Side-chain replacements in a nanobody directed at a Streptomyces acyl carrier protein

A serine in an Asp-Ser-Leu motif is the landmark of this site on a Streptomyces acyl carrier protein. In this family, that serine normally bears the phosphopantetheine arm. Every structure and effect described here is a prediction, and no binding measurement contributes.

Target sequence: MDDSIAAVVRATVAEVLEVEPGDIADDDLLLGLPCGDSLRLLQIVVLVEERTGAELFEEDLLMARTVGDLAKLAQGVPI

Starting nanobody (VHH) sequence: QVQLQESGGGLVQAGGSLRLSCAASGSISRFEAVGWYRQAPGKEREFVAGITSGGSTGYADSVKGRFTISRDNDTVYLQMNSLKPEDTAVYYCAALEILSGSSGSYRAYWGQGTQVTVSS

This is the structural model for those sequences.
Amino acid sequence: MDDSIAAVVRATVAEVLEVEPGDIADDDLLLGLPCGDSLRLLQIVVLVEERTGAELFEEDLLMARTVGDLAKLAQGVPI
Amino acid sequence: QVQLQESGGGLVQAGGSLRLSCAASGSISRFEAVGWYRQAPGKEREFVAGITSGGSTGYADSVKGRFTISRDNDTVYLQMNSLKPEDTAVYYCAALEILSGSSGSYRAYWGQGTQVTVSS
Repeated sequence: MDDSIAAVVRATVAEVLEVEPGDIADDDLLLGLPCGDSLRLLQIVVLVEERTGAELFEEDLLMARTVGDLAKLAQGVPI
Repeated sequence: QVQLQESGGGLVQAGGSLRLSCAASGSISRFEAVGWYRQAPGKEREFVAGITSGGSTGYADSVKGRFTISRDNDTVYLQMNSLKPEDTAVYYCAALEILSGSSGSYRAYWGQGTQVTVSS
């Protein structure tokens, strides 16, 4: 199940950035990917929350930098 | 704690216009991106429009040519023209700040939502 959530995150990132999922690695910086900008990062966070049910907004704790960090958050692993 | 507050919603006839505002307690200028999203009953929340601190904008295809996003130092606006009944939804603003550091960490925030109802 953890792999399927990570796959959803990777697919969502690829969808928003209009790239192939195979071109995305877990240690890629979200703002370092092609076509990445702050608005697309916001959209990625919104869609990941909608698709996984994770609580990604606010709080004192969200410091996700990479694709893998975002996947960990979506799986319920605090950062 | 930063709070986002939407205003400007209401009831309007089809073909009409509304202007939504999204303001932050504190400073909106700290946000690298602000976006508008909407959710109609029984539907997934969808992107409407967004603007970056650098002034770049994006729009959903369904609103292009009818909606315009803009910002000043304290407020992000969504001008909605030629409104249609399918635009009826709760509209939310969301904001993203990018936190300092070599890694580029971030934090995102939702507003409370404001109802827009477009009658035929």

Numbering is sequential along each chain, with no antibody scheme. The serine is target Ser38, in a helix that also presents Leu39, Leu41, Leu42, Gln43 and Val46. The nanobody meets this helix with CDR1, CDR3 and framework residues, and CDR3 also follows the target from Phe57 to Ala64. Each round modifies the running best and is compared with it, and replacements are dropped unless said to be carried forward. Replaced residues always belong to the nanobody, and the residues they contact to the target.

Round 1 combines Gly35Asp in CDR1 with Ala94Pro in CDR3. Gly35 only grazes Leu42, while Ala94 packs against it. The result is a large predicted loss. No reliable binding pose emerges, perhaps because a carboxylate is poorly suited to a leucine surface or because proline disturbs the base of CDR3.

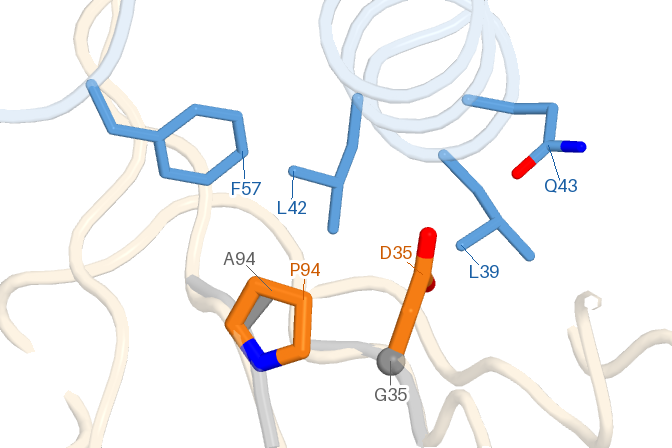
Gly35Asp and Ala94Pro overlaid on the earlier pose near Leu39, Leu42, Gln43 and Phe57, with old side chains gray, new ones orange and target residues blue. Here and below, any dashes link polar atoms that lie close in one sampled model; the discussion ignores those that don't recur across predictions.

Round 2 makes Leu96Asp and Ser105Gly, both in CDR3. Leu96 rests on Ser38, Leu41 and Leu42, and Ser105 on Met63. The pair is expected to hurt severely. The complex cannot be placed with confidence. Aspartate would bring a charge onto nonpolar helix residues, and glycine may loosen the loop.

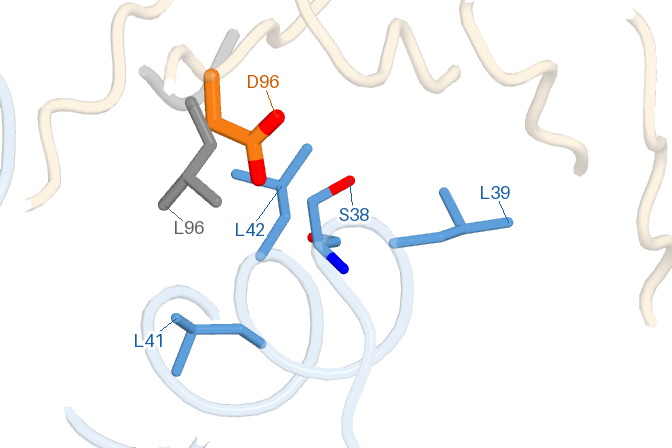
Leu96Asp with target Ser38, Leu39, Leu41 and Leu42.

Round 3 introduces Ser103Gln, Ser105Val and Ala108Leu in CDR3. Ser103 brushes Arg65, Ser105 contacts Met63, and Ala108 packs on Phe57 while forming a backbone hydrogen bond with Glu58. The variant comes out ahead in the prediction, and all three replacements are carried forward. Gln103 remains peripheral, Val105 lies against Met63, and Leu108 keeps Phe57 but gives up the Glu58 bond. Nanobody Gly104 now pairs with the Ala64 backbone, Ala33 reaches Leu42 and Thr52 reaches Leu39. Contacts from Ala94 to Leu42, Leu96 to Ser38 and Tyr106 to Ala64 disappear. Larger nonpolar side chains plausibly cover Met63 and Phe57 better, though the credit cannot be divided.

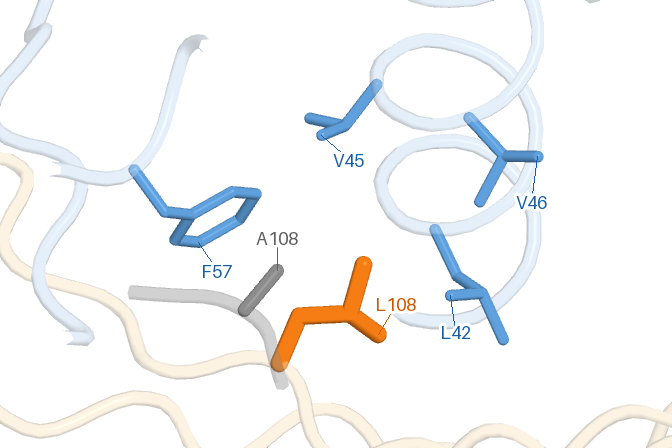
Ala108Leu with target Leu42, Val45, Val46 and Phe57.

Round 4 pairs Gly104Lys with Val105Ile. Gly104 makes the backbone bond to Ala64, and Val105 covers Met63. This design falls far behind in the prediction. Lys104 lies against Arg65 without the Ala64 bond, and Ile105 shifts to Leu62. The loop seems to slip along the target strand, and adjacent positive charges may add to the cost.

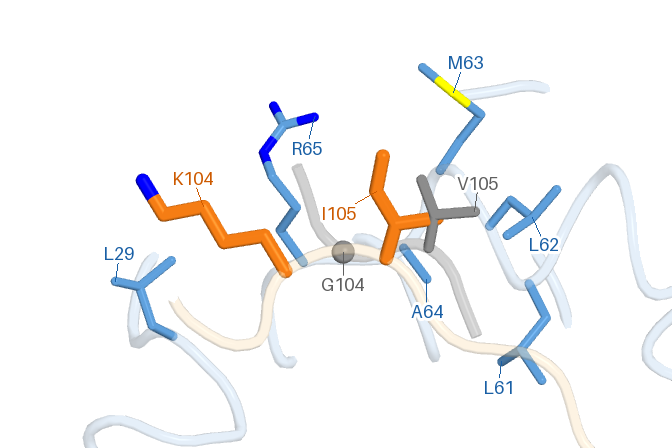
Gly104Lys and Val105Ile beside target Leu61, Leu62, Met63, Ala64 and Arg65.

Round 5 tests Val34Arg in CDR1 with Leu108Phe. Val34 is at the fringe of Leu42, and Leu108 sits on Phe57. The combination is predicted to be strongly deleterious. Phe108 touches both Leu42 and Phe57 and gains a backbone bond with Asp60, but Arg34 finds no steady partner, and nanobody Ala33 loses Leu39 and Leu42. Arginine may disturb the base of CDR1, or the ring may displace the helix, outweighing the added contacts.

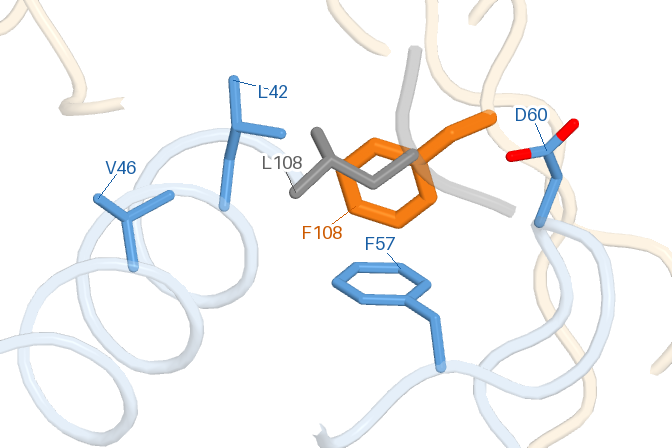
Leu108Phe with target Leu42, Val46, Phe57 and Asp60.

Round 6 brings Gly50Asn and Thr52Ile in CDR2 together with Gly101Ser in CDR3. Gly50 skims Leu39, Thr52 packs against it, and Gly101 hardly reaches Leu31. A large predicted loss follows. Asn50 hydrogen-bonds to the Leu39 backbone, both new CDR2 residues pack on that leucine, and Ser101 stays marginal. Nanobody Glu32 exchanges its backbone bond to Ser38 for a side-chain one, and Ala33 loses Leu42. Added bulk near Leu39 may shift the helix, but the contacts do not clearly explain so large a drop.

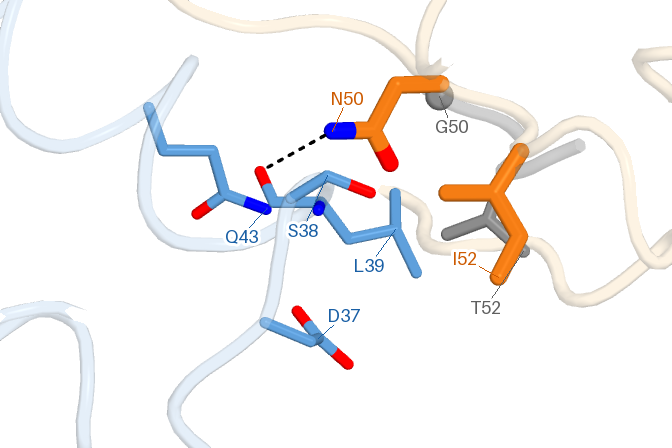
Thr52Ile and Gly50Asn with target Asp37, Ser38, Leu39 and Gln43.

Round 7 joins Thr52Ala to Gly104Asn, altering the residues that pack on Leu39 and bond to Ala64, respectively. These replacements are expected to hurt considerably. Both new residues make only faint contact, the Ala64 bond is gone, and nanobody Tyr106 loses its packing and backbone bond with Leu62. As in round 4, replacing Gly104 coincides with disrupted strand pairing, suggesting that the loop needs glycine's flexibility or small size.

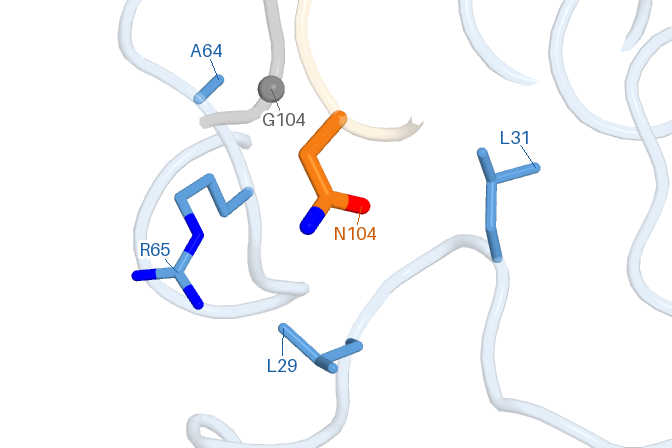
Gly104Asn with target Leu29, Leu31, Ala64 and Arg65.

Round 8 makes Gly101Phe and Arg107Ser. Gly101 has only glancing contact with Leu31, and Arg107 now lies against Leu61. The pair is predicted to be beneficial and joins the running best. Phe101 packs on Leu31, Ser107 hydrogen-bonds to the Asp60 backbone, and nanobody Tyr106 gains a hydrogen bond to the Ala64 backbone. The ring probably covers an underused nonpolar surface, while the short serine may let the loop settle closer. Neither is tested alone.

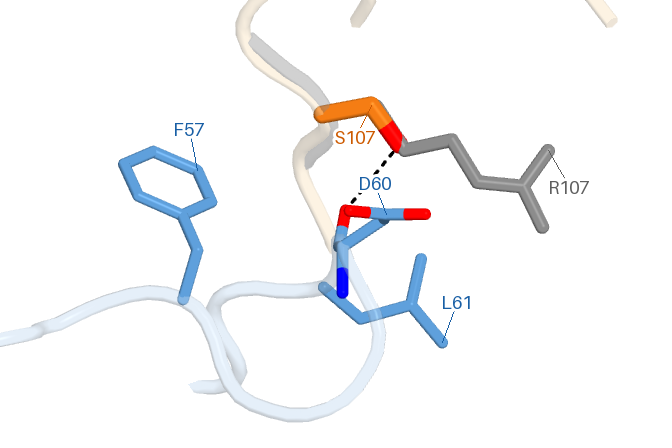
Arg107Ser with target Phe57, Asp60 and Leu61.

Round 9 combines Ile51Val in CDR2 with Leu96Glu. Ile51 scarcely meets Leu39, whereas Leu96 packs on Leu41 and Leu42. The variant comes out far behind in the prediction. It has no dependable pose. Burying a carboxylate against these leucines is a likelier cause than trimming a peripheral isoleucine.

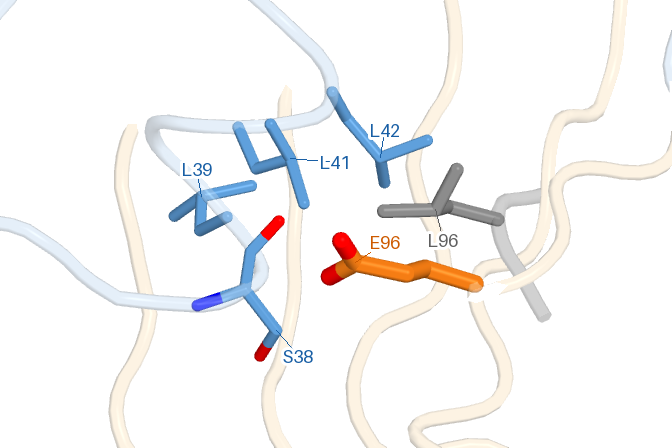
Leu96Glu with target Ser38, Leu39, Leu41 and Leu42.

Round 10 introduces Gly50Leu, Tyr106His and Ser107Lys. Gly50 borders Leu39, and Ser107 bonds to the Asp60 backbone. Tyr106 packs on Leu31, Leu41 and Leu62 and bonds to the backbones of Leu62 and Ala64. The predicted loss is large, and the docking becomes uncertain. Histidine probably fills the leucine cluster less well, lysine cannot copy serine's short hydrogen bond, and Leu50 may crowd the helix.

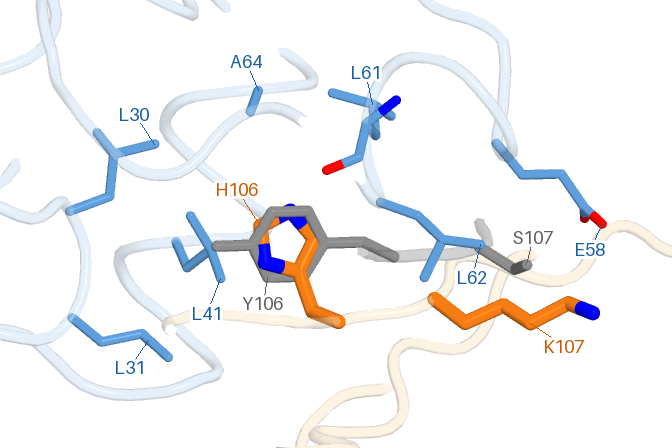
Tyr106His and Ser107Lys among target Leu31, Leu41, Leu61, Leu62 and Ala64.

Round 11 pairs Glu32Asn in CDR1 with Val105Ser. Glu32 holds Ser38 through a backbone hydrogen bond, and Val105 contacts Met63. Together they are predicted to be highly deleterious, leaving no convincing pose. Serine offers Met63 less nonpolar surface, yet the starting design accommodates it, and asparagine could in principle keep a backbone bond. The earlier contacts therefore explain this result poorly.

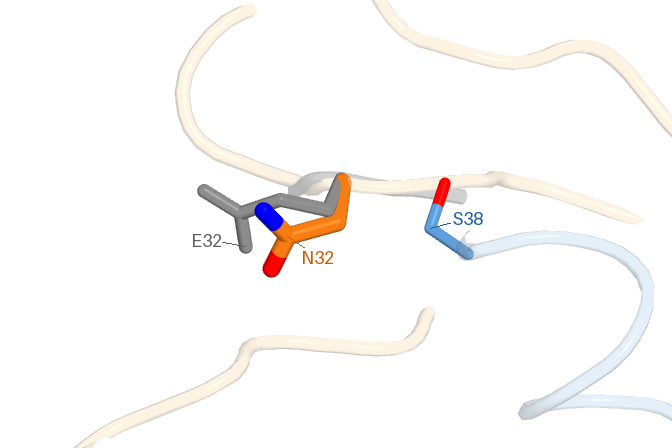
Glu32Asn overlaid on the earlier pose beside target Ser38.

Round 12 tests Ile51Trp and Thr52Asn. Ile51 lies at the edge of Leu39, and Thr52 packs on it. The pair is predicted to be about neutral, so the running best stands. Trp51 remains peripheral, and Asn52 hydrogen-bonds to Asp37 in place of the Leu39 contact. Position 51 probably points away from the target, and the polar bond may offset the lost packing.

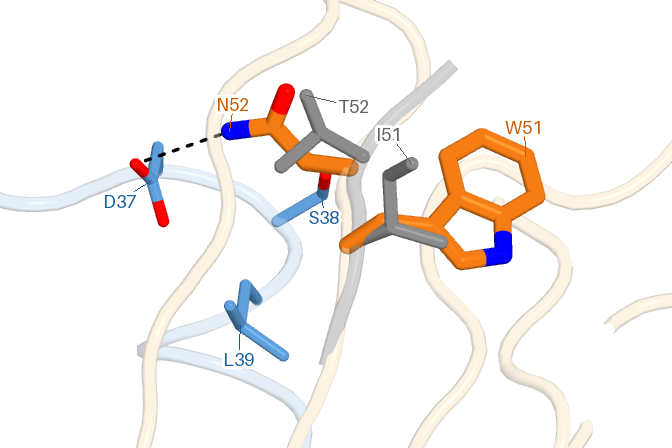
Thr52Asn and Ile51Trp with target Asp37, Ser38 and Leu39.

Round 13 makes Ala33Gly, Leu96Arg and Tyr106Asn. Ala33 fits against Ser38, Leu39 and Leu42, Leu96 against Leu41 and Leu42, and Tyr106 against Leu31, Leu41 and Leu62. The set is expected to hurt badly. No trustworthy complex is obtained, plausibly because each replacement removes nonpolar surface or adds charge where the target presents leucines.

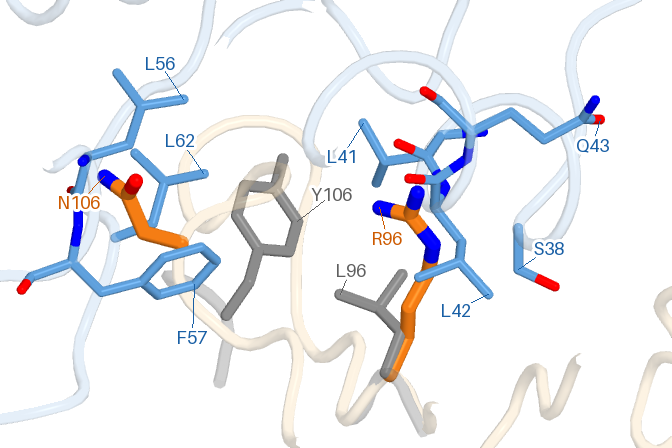
Tyr106Asn and Leu96Arg overlaid on the earlier pose near target Leu41, Leu42, Phe57 and Leu62.

Round 14 combines Gly50Met, Ile51Leu and Leu108Ile. The first two positions lightly touch Leu39, and Leu108 packs on Phe57. The design lands far behind in the prediction, with its pose unresolved. All three new residues are nonpolar, so shape is the likely problem: methionine may lack room, or isoleucine's branch near the backbone may fit poorly beside Phe57.

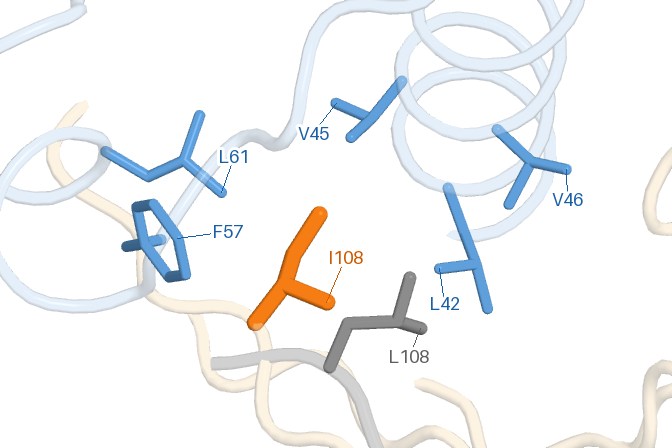
Leu108Ile with target Leu42, Val45, Val46, Phe57 and Leu61.

Round 15 joins Leu96Tyr to Ser107Arg. Leu96 contacts Leu41 and Leu42, and Ser107 bonds to the Asp60 backbone. A large predicted loss results, and no binding mode is well supported. Earlier designs dock with Arg107, so suspicion falls mainly on tyrosine, which may be too bulky here, although the serine's bond is also sacrificed.

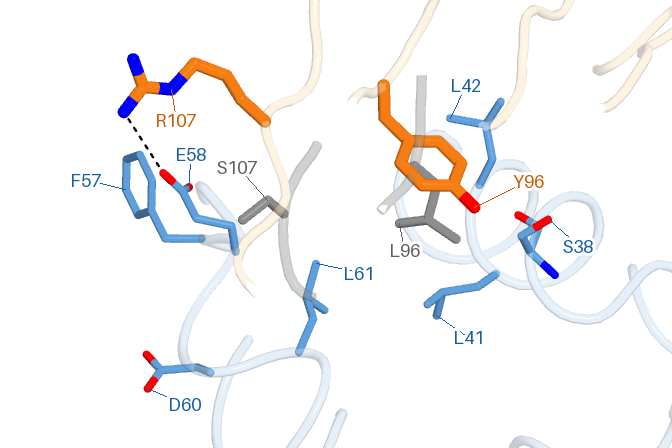
Leu96Tyr and Ser107Arg with target Leu41, Leu42, Phe57, Asp60 and Leu61.

Round 16 introduces Gly35Met and Leu108Met. Gly35 is just within reach of Leu42, and Leu108 rests on Phe57. The pair is predicted to be strongly deleterious and yields no credible pose. As in round 1, a side chain at position 35 may crowd the helix, and flexible methionine may pack less firmly on Phe57.

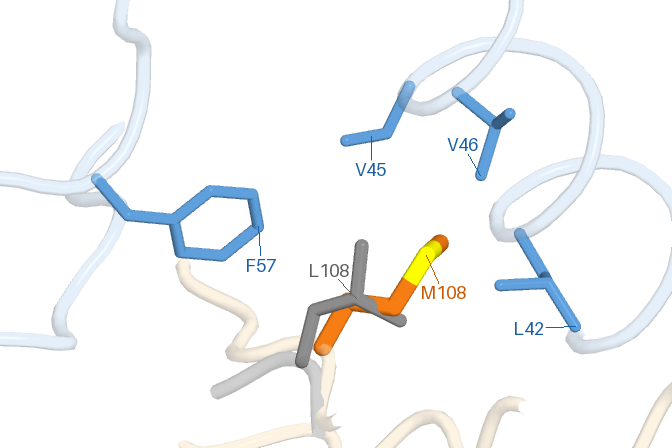
Leu108Met overlaid on the earlier pose near target Leu42, Val45, Val46 and Phe57.

Round 17 makes Ala33Asn, Gly50Leu and, in CDR3, Leu99Val. Ala33 nestles against Ser38, Leu39 and Leu42, while Gly50 grazes Leu39 and Leu99 grazes Leu61. These replacements are expected to hurt greatly. The nanobody's placement is uncertain, perhaps because larger side chains at 33 and 50 deny the helix its close approach.

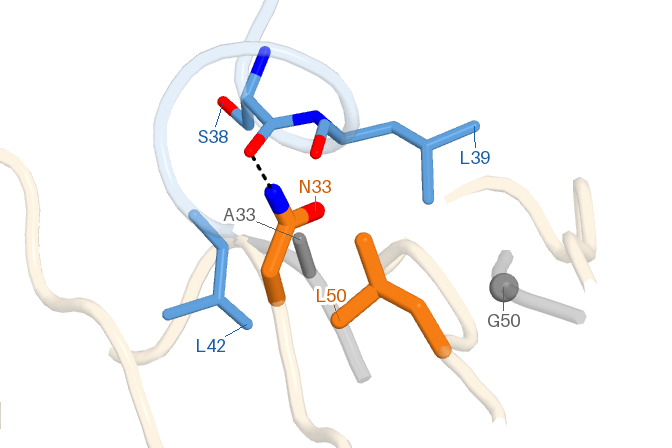
Ala33Asn and Gly50Leu with target Ser38, Leu39 and Leu42.

Round 18 pairs Phe101Asp with Leu108Gln. Phe101 covers Leu31, and Leu108 covers Phe57. The variant comes out far behind in the prediction, without a reliable pose. Both replacements put polar groups against nonpolar partners, where shedding water would probably go unrewarded.

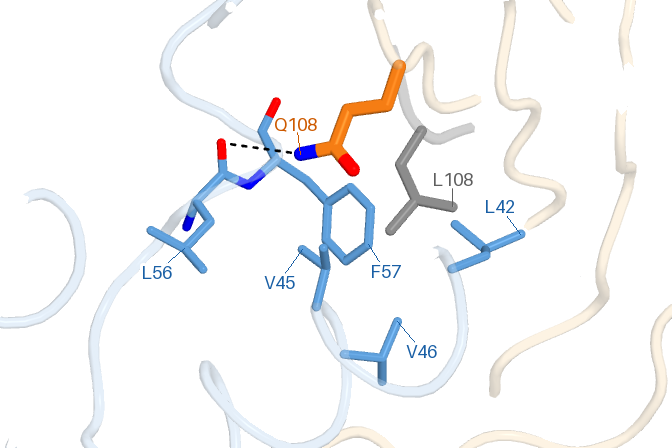
Leu108Gln with target Leu42, Val45, Val46, Leu56 and Phe57.

The best design overall is that of round 8, carrying Gly101Phe, Ser103Gln, Ser105Val, Arg107Ser and Ala108Leu. It is far ahead of the start in the prediction, and its interface is modelled with confidence.

Final sequence: QVQLQESGGGLVQAGGSLRLSCAASGSISRFEAVGWYRQAPGKEREFVAGITSGGSTGYADSVKGRFTISRDNDTVYLQMNSLKPEDTAVYYCAALEILSFSQGVYSLYWGQGTQVTVSS

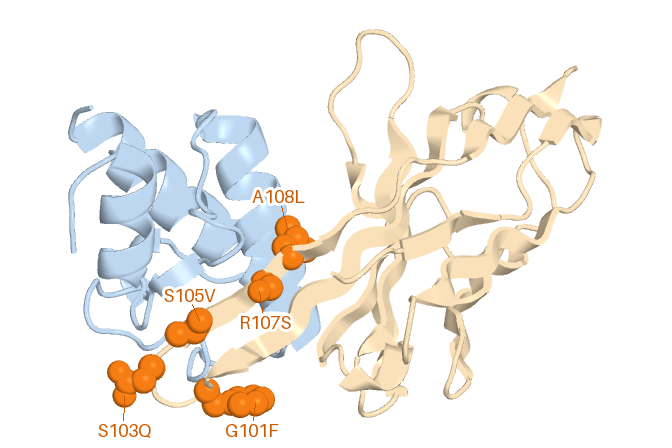
The final complex, with the target pale blue, the nanobody pale orange and side chains that differ from the start as orange spheres.

For this target, the predictions favor well-fitted nonpolar packing combined with backbone hydrogen bonds, although grouped replacements make each preference an inference. On the helix, they favor a small Ala33 against Ser38, Leu39 and Leu42, an aliphatic Leu96 on Leu41 and Leu42, and the backbone bond from Glu32 to Ser38. Framework aromatics complete the cover, with Tyr37 and Trp110 on Val46 and Phe47 on Leu39 and Gln43. In CDR3, they favor aromatic Tyr106 among Leu31, Leu41 and Leu62, Phe101 on Leu31, Val105 on Met63 and Leu108 on Phe57. Gly104 and a short, polar Ser107 bond to the target backbone at Ala64 and Asp60.

Nanobody positions 51 and 52 appear to allow some variation. The predictions disfavor charge or a large ring at 96, smaller polar residues at 106, polar groups facing Leu31 or Phe57, and side chains in place of the glycines at 35, 50 and 104.